Substitutions in a nanobody designed against a DUF7700 domain-containing protein

The target is a bacterial DUF7700 domain-containing protein, with the sequence: MSLSRTFEAGNIWLTVEYRHFGGDEGYDIRVYSRINGNPRQILRFDCFRYQPHYHYDPLGRDERVELAGYGMSDAILWTLKQLTYHLPEMLTQAGYPDVAAGVQPEAVREAVAKLEEHLTAVLGRS

The starting nanobody, numbered sequentially rather than by an antibody scheme, is: QVQLVESGGGLVQAEGSLRLSCLVSGDKFSVLELGWYRQAPGKQREFVARILVVSGIKYADSVRGRFTISKDNSKKTLYLQMGSLQPEDTAVYYCRLIILGSYWGQGTQVTVSS

The predicted pose of the binder on its target:
């Protein structure tokens, strides 16, 4: 069991956790919002060593997209850029346009910067 | 594989300037961190400056305003422009990459005389 870290950003929050899953491993970055009062995972980025991929609406229709040819570091970099620059578009594609409309860009940028600092600290220790 | 080679160190008078370079060889230059660290005799290696993808450029308080970090993606080179140098800046300067773990160069000596 690895420790999860949470980063608040207005109407959404981010979590990060190192996971071991099905012979693969890596950083699992998730985007949550409250839907009808309940936490709901809307996006998940599985920045895994062997098969990095991400999910739109993983608890619902679950659209999985492969990051073919990526290593773990490339998947992490790509994820940070998506969260910083393309989060509303991804939330809309996940089926949550109201969550996308509520995104506060500066709050998200600050949360992603804190996530980045966390990841560089953890990766820089190995 | 990634290799880092620092250059540009040397002896300089107080208040002088030096420009350090770090050539990154290999197939990666887009990384989580590109940074400069230094180690003075008898001290722990300390942070000097870094470039992060989201947070941008960061400096240690002791060098802010005097040092400038930059990069040239086409030359795969990280730079540290050091101005207003003082004797306490004397150290071995290392460049660092963070991808999966850390990659360090061999270091370049900077000596600042009074």
């Amino acid at each position: 069991m690895s420790l999860s870290r949470t980063f608040e950003a207005g109407n959404i929050w981010l979590t990060v956790e190192y996971r071991h899953f099905g012979g693969d491993e890596g950083y699992d970055i998730r985007v949550y919002s409250r839907i009808n009062g309940n936490p709901r995972q809307i996006l998940r980025f599985d920045c895994f060593r062997y098969q990095p991929h991400y999910h739109y609406d993983p608890l619902g229709r679950d659209e999985r997209v492969e990051l073919a040819g990526y290593g773990m570091s490339d998947a992490i970099l790509w994820t940070l850029k998506q969260l910083t620059y393309h989060l509303p578009e991804m939330l809309t594609q996940a089926g949550y346009p109201d969550v996308a409309a509520g995104v506060q860009p500066e709050a998200v940028r600050e949360a992603v910067a804190k996530l980045e600092e966390h990841l560089t600290a953890v990766l820089g220790r190995s | 594989q990634v290799q880092l080679v620092e250059s540009g160190g040397g002896l300089v008078q107080a208040e002088g300037s030096l420009r350090l370079s770090c050539l990154v060889s290999g197939d990666k230059f887009s990384v989580l961190e590109l940074g400069w660290y230094r180690q003075a005799p008898g001290k722990q290696r300390e942070f000097v400056a870094r470039i992060l993808v989201v947070s941008g450029i960061k400096y240690a308080d002791s060098v802010r305003g005097r040092f400038t970090i930059s990069k040239d993606n086409s030359k795969k080179t990280l730079y540290l422009q050091m101005g207003s140098l003082q004797p306490e800046d004397t150290a071995v300067y290392y460049c660092r990459l963070i991808i999966l773990g850390s990659y360090w160069g061999q270091g370049t000596q900077v000596t600042v005389s009074s």

Every structure and every statement about binding here comes from prediction, not measurement.

Trial 1 introduces L52I in CDR2. The starting design, the first template, has no reliable placement on the target, so L52 has no assignable partners. Predicted affinity is lower, and the template stays. The variant also lacks a dependable pose, leaving no contacts to explain the difference.

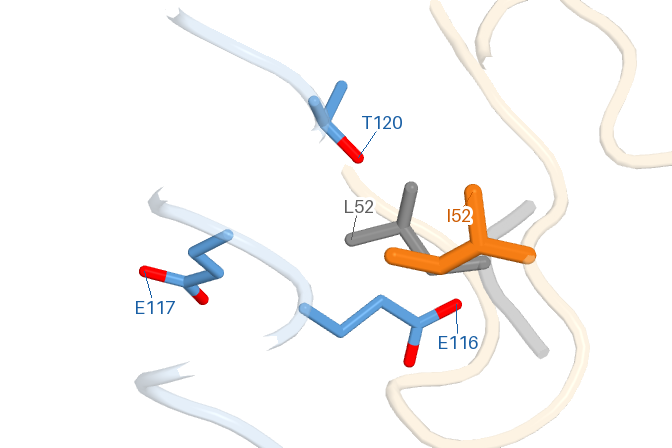
L52I near target E116, E117 and T120, with the old side chain in gray, the new one in orange and target residues in blue. These views use one predicted model apiece and draw its polar contacts as dashes; a bond that most other predictions lack is treated as absent in the text.

Trial 2 combines L52N+R96K, in CDR2 and CDR3, where neither original residue has defined contacts. The modelled interaction gets weaker, and both are dropped. The nanobody still finds no settled position, and the two effects cannot be separated.

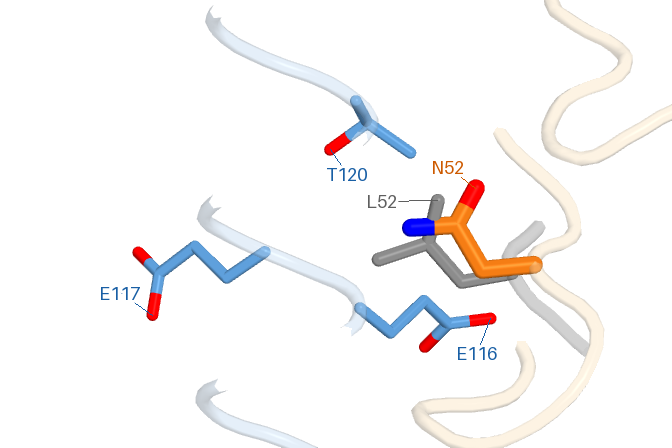
L52N with target E116, E117 and T120.

Trial 3 makes I98V+G101S at CDR3 positions that likewise lack defined partners. This variant is far more likely to bind, by the model, and becomes the template. A credible pose emerges, with V98 against target T120, L123 and G124, and S101 against the terminal S126. The smaller valine may fit the helix end better, and serine may restrain the loop more than glycine, but neither is tested alone.

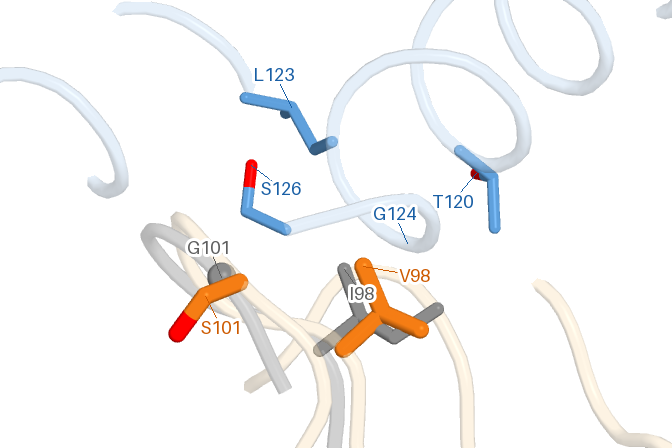
I98V+G101S with target T120, L123, G124 and S126.

Trial 4 introduces L52R, where leucine now rests against target E116. The substitution is predicted to be advantageous and is kept. Arginine touches E116 and T120, while nearby binder V54 gains contact with target A113 and a hydrogen bond from its backbone to R109. A positive side chain plausibly suits this acidic stretch of helix, although no salt bridge appears.

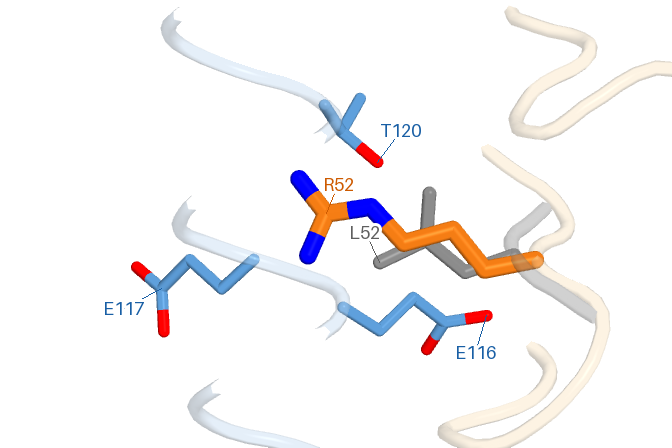
L52R with target E116, E117 and T120.

In trial 5, S30N replaces a CDR1 serine that only grazes target D74 and L77. Predicted affinity is higher, and N30 joins the template. Asparagine brushes L77 and K81, and binder I99 comes to rest on target S73. Such light contacts do not clearly explain the gain.

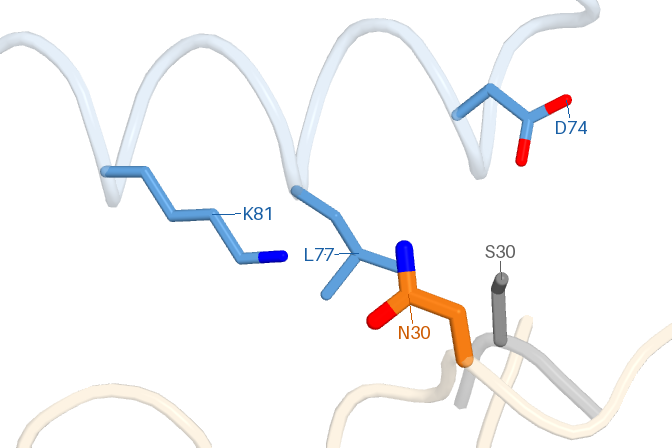
S30N with target D74, L77 and K81.

Trial 6 pairs V54Q+S101I. V54 lies against target V112, A113 and E116, with its backbone hydrogen-bonded to R109 and E116, and S101 touches target S126. The modelled interaction gets much weaker, so the template is unchanged. No reliable pose remains. Glutamine may be too polar for the valine's site, or isoleucine too bulky beside the target's terminus.

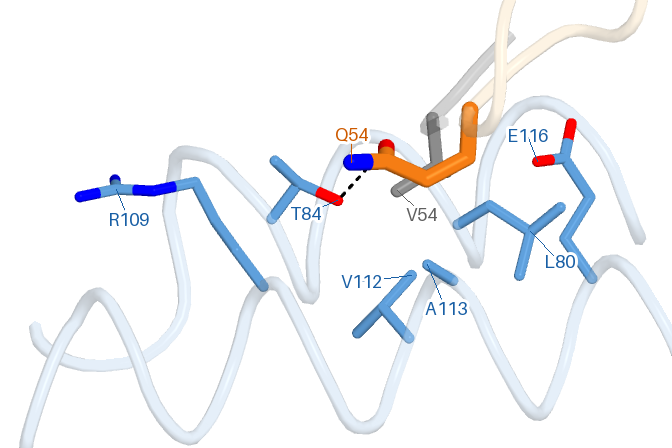
V54Q with target L80, T84, R109, V112, A113 and E116.

Trial 7 makes R96Y+S102D in CDR3. Both original side chains hydrogen-bond to the backbone of target G124, and S102 also lies against G124 and forms a backbone-to-backbone bond with S126. The pair is predicted to be severely damaging and is discarded. Y96 has no lasting contact, and D102 touches G124 without the hydrogen bonds. Binder L32 and V54 gain contacts, while E33, L100 and S101 lose some. A helix end exposes carbonyl oxygens that favor hydrogen-bond donors, so losing the arginine and adding a negative charge could each be costly.

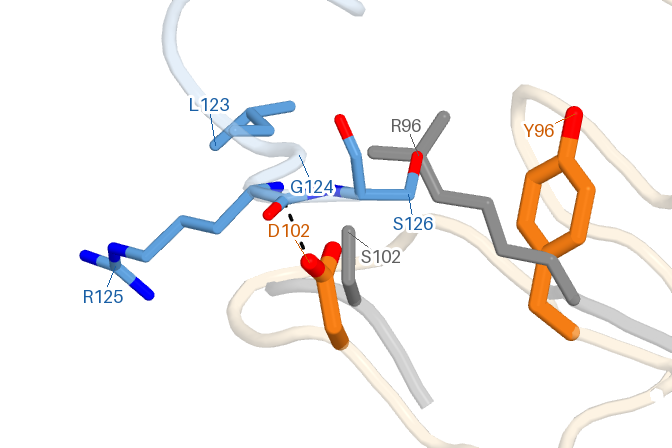
R96Y+S102D with target L123, G124, R125 and S126.

Trial 8 introduces V98Y at the valine that sits on target T120, L123 and G124. Predicted affinity is much lower, and V98 stays. Tyrosine keeps those partners and adds hydrogen bonds to the L123 and G124 backbone, and binder V54 reaches target L80. However, binder R96 loses its bond to G124, E33 leaves T120, and S101 leaves S126. The large ring probably displaces its neighbors at a cost its own bonds cannot repay.

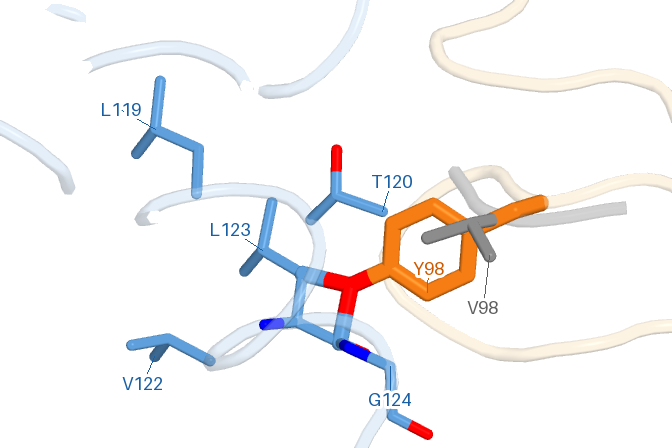
V98Y with target L119, T120, V122, L123 and G124.

In trial 9, S101F+S102T replaces the two serines that meet target G124 and S126. By the model, the variant is far less likely to bind, and neither change is kept. Its placement becomes uncertain. Threonine retains a hydroxyl, so crowding by its methyl group or by the phenylalanine ring is a possible cause.

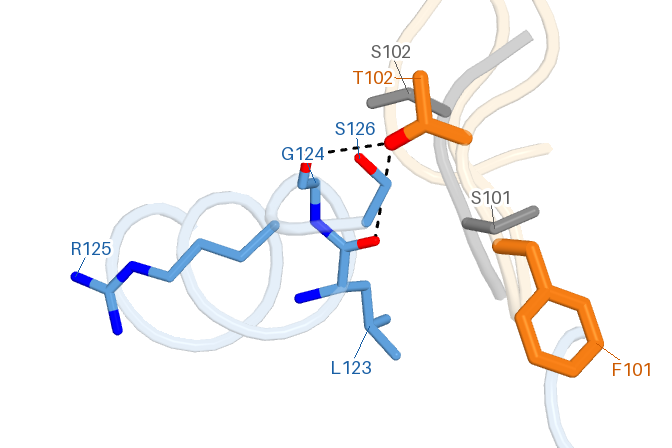
S101F+S102T with target L123, G124, R125 and S126.

Trial 10 applies V54R to the CDR2 valine lying on target V112, A113 and E116. The modelled interaction becomes much weaker, and V54 is retained. The complex no longer has a dependable arrangement. Despite the nearby E116, a long cationic side chain probably suits this partly nonpolar site poorly, especially with target R109 close by.

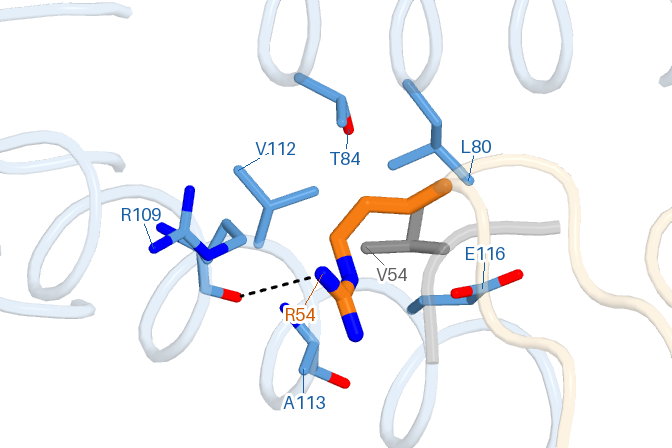
V54R with target L80, T84, R109, V112, A113 and E116.

Trial 11 makes S55I in CDR2, where serine hydrogen-bonds to target E116 through both backbone and side chain. This is predicted to be highly damaging, and the template stands. Isoleucine keeps the backbone bond and touches A113, but cannot replace the hydroxyl's bond. Elsewhere, binder L32 gains target L123 and I99 loses S73. Depriving the glutamate of a polar partner likely outweighs the added nonpolar contact.

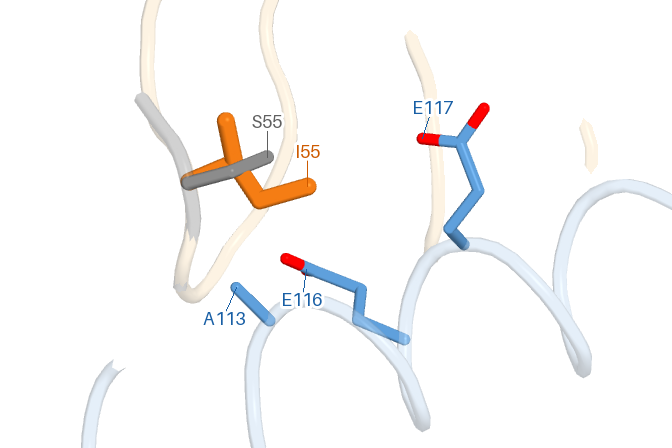
S55I with target A113, E116 and E117.

Trial 12 combines R52L+S102M. In the current template R52 touches target E116, and S102 bonds to G124 and S126. Predicted affinity falls sharply, and the pair is rejected. No trustworthy pose is found. The return to leucine undoes the change from trial 4, and methionine removes a hydroxyl at the helix end, so both may contribute.

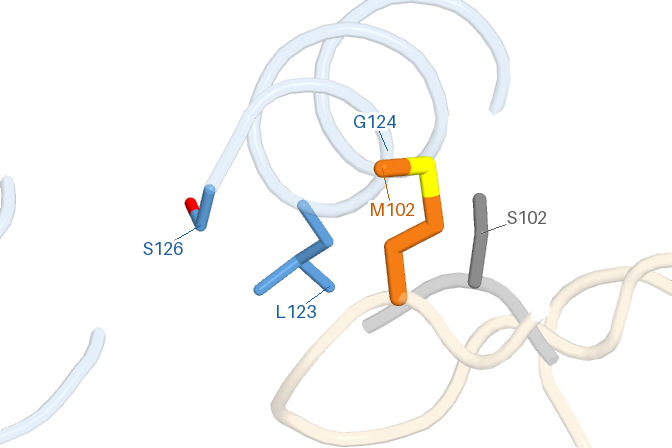
S102M with target L123, G124 and S126.

Trial 13 introduces L32Q at a CDR1 leucine in contact with target L77. The variant is much less likely to bind, by the model, so L32 remains. This substitution alone leaves the nanobody without a defined placement. The surrounding target surface is rich in leucines, and burying a polar amide there is probably unfavorable.

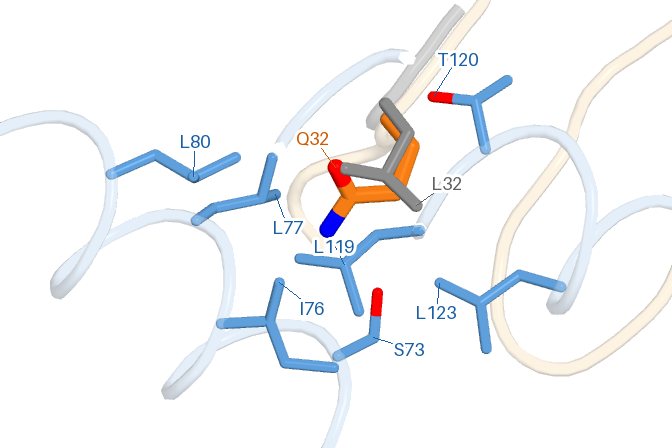
L32Q with target S73, I76, L77, L80, L119, T120 and L123.

Trial 14 makes L32H+L100R, replacing the leucine on target L77 and the CDR3 leucine on M72 and S73. The modelled interaction is far weaker, and neither is carried forward. The pose is again unresolved. Both put polar groups against a largely nonpolar surface, which fits trial 13, though their separate costs are unknown.

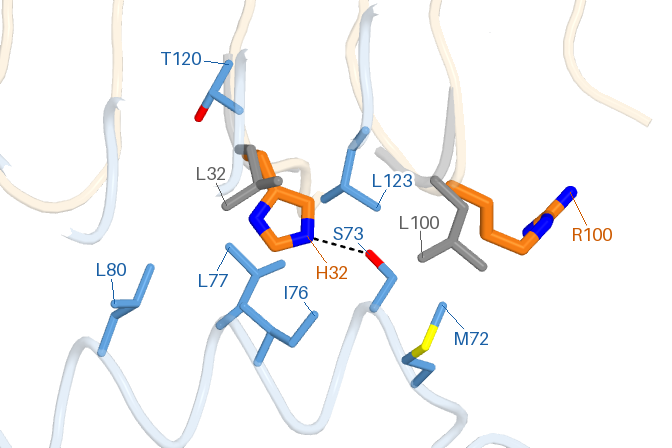
L32H+L100R with target M72, S73, I76, L77, L80, T120 and L123.

Trial 15 pairs R52K+V54Y in CDR2, where R52 touches target E116 and V54 meets R109, V112, A113 and E116. The combination is predicted to be strongly damaging and is set aside. K52 forms a salt bridge with E117 and a hydrogen bond to T120. Y54 extends to L80, T84 and the K81 backbone, but lacks the bond to R109. Binder L32 and S55 gain contacts, whereas E33 and V98 lose target T120 and V53 loses K81. The contacts do not readily explain so large a drop, although tyrosine may push the nanobody out of its earlier fit.

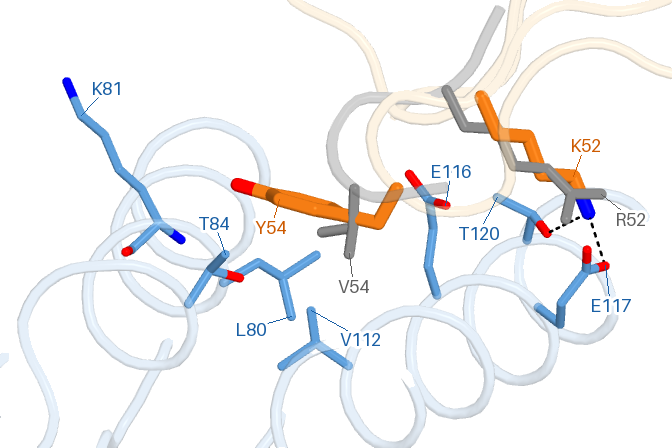
R52K+V54Y with target L80, K81, T84, V112, E116, E117 and T120.

Trial 16 makes V31A+L34M in CDR1. V31 only skims target L77, and L34 has no persistent target contact. The modelled interaction gets stronger, and the variant becomes the template. A31 still only skims L77 and M34 stays off the interface, but binder L32 now reaches target L119 and L123, while I99 loses S73. The benefit is probably indirect, through better seating of L32, and cannot be assigned to either substitution.

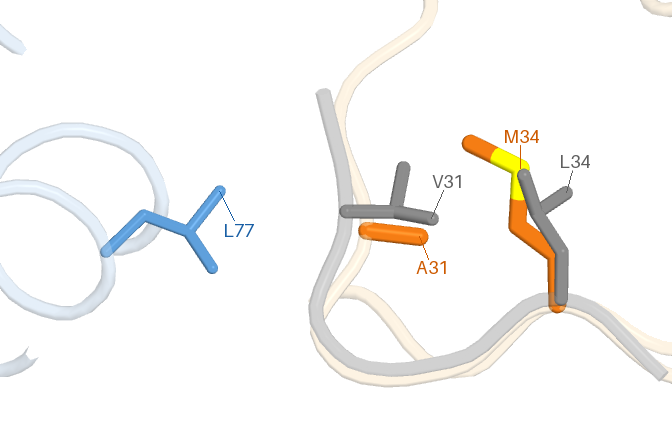
V31A+L34M with target L77.

The best design overall carries S30N+V31A+L34M+L52R+I98V+G101S. It has a confidently modelled interface and a much higher predicted affinity than the start. Its sequence is: QVQLVESGGGLVQAEGSLRLSCLVSGDKFNALEMGWYRQAPGKQREFVARIRVVSGIKYADSVRGRFTISKDNSKKTLYLQMGSLQPEDTAVYYCRLVILSSYWGQGTQVTVSS

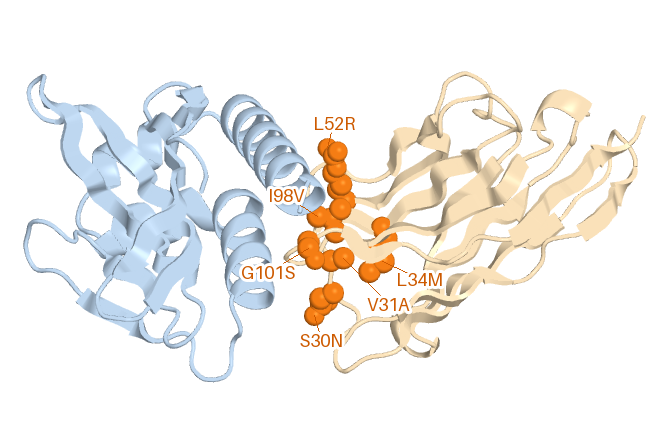
The final complex, with the target in pale blue, the binder in pale orange and side chains that differ from the start as orange spheres.

Against this mostly helical site, the predictions favor aliphatic side chains of modest size supported by hydrogen bonds. Binder L32 covers target L77, L119 and L123, V54 sits on V112, A113 and E116, and V98 fits against T120, L123 and G124. Binder L100 on target M72 and S73, V53 on K81, N30 on L77, E33 on T120 and a salt bridge from K28 to D74 complete the footprint, though most of these are not tested individually.

The polar contacts gather at two places. Target E116 accepts bonds from the backbone of binder residues 53 to 55 and from the S55 hydroxyl, with arginine the preferred residue tried at 52. At the target's C-terminal end, binder R96 and S102 bond to the G124 backbone, and S101 and S102 meet S126. Donors at 96 and 102 and small serines at 101 and 102 appear best suited, although that evidence comes from paired substitutions.

The predictions disfavor polar residues at 32, long or bulky ones at 54, a large ring at 98 and loss of the hydroxyl at 55. They also favor preserving this fit over adding new bonds at its expense.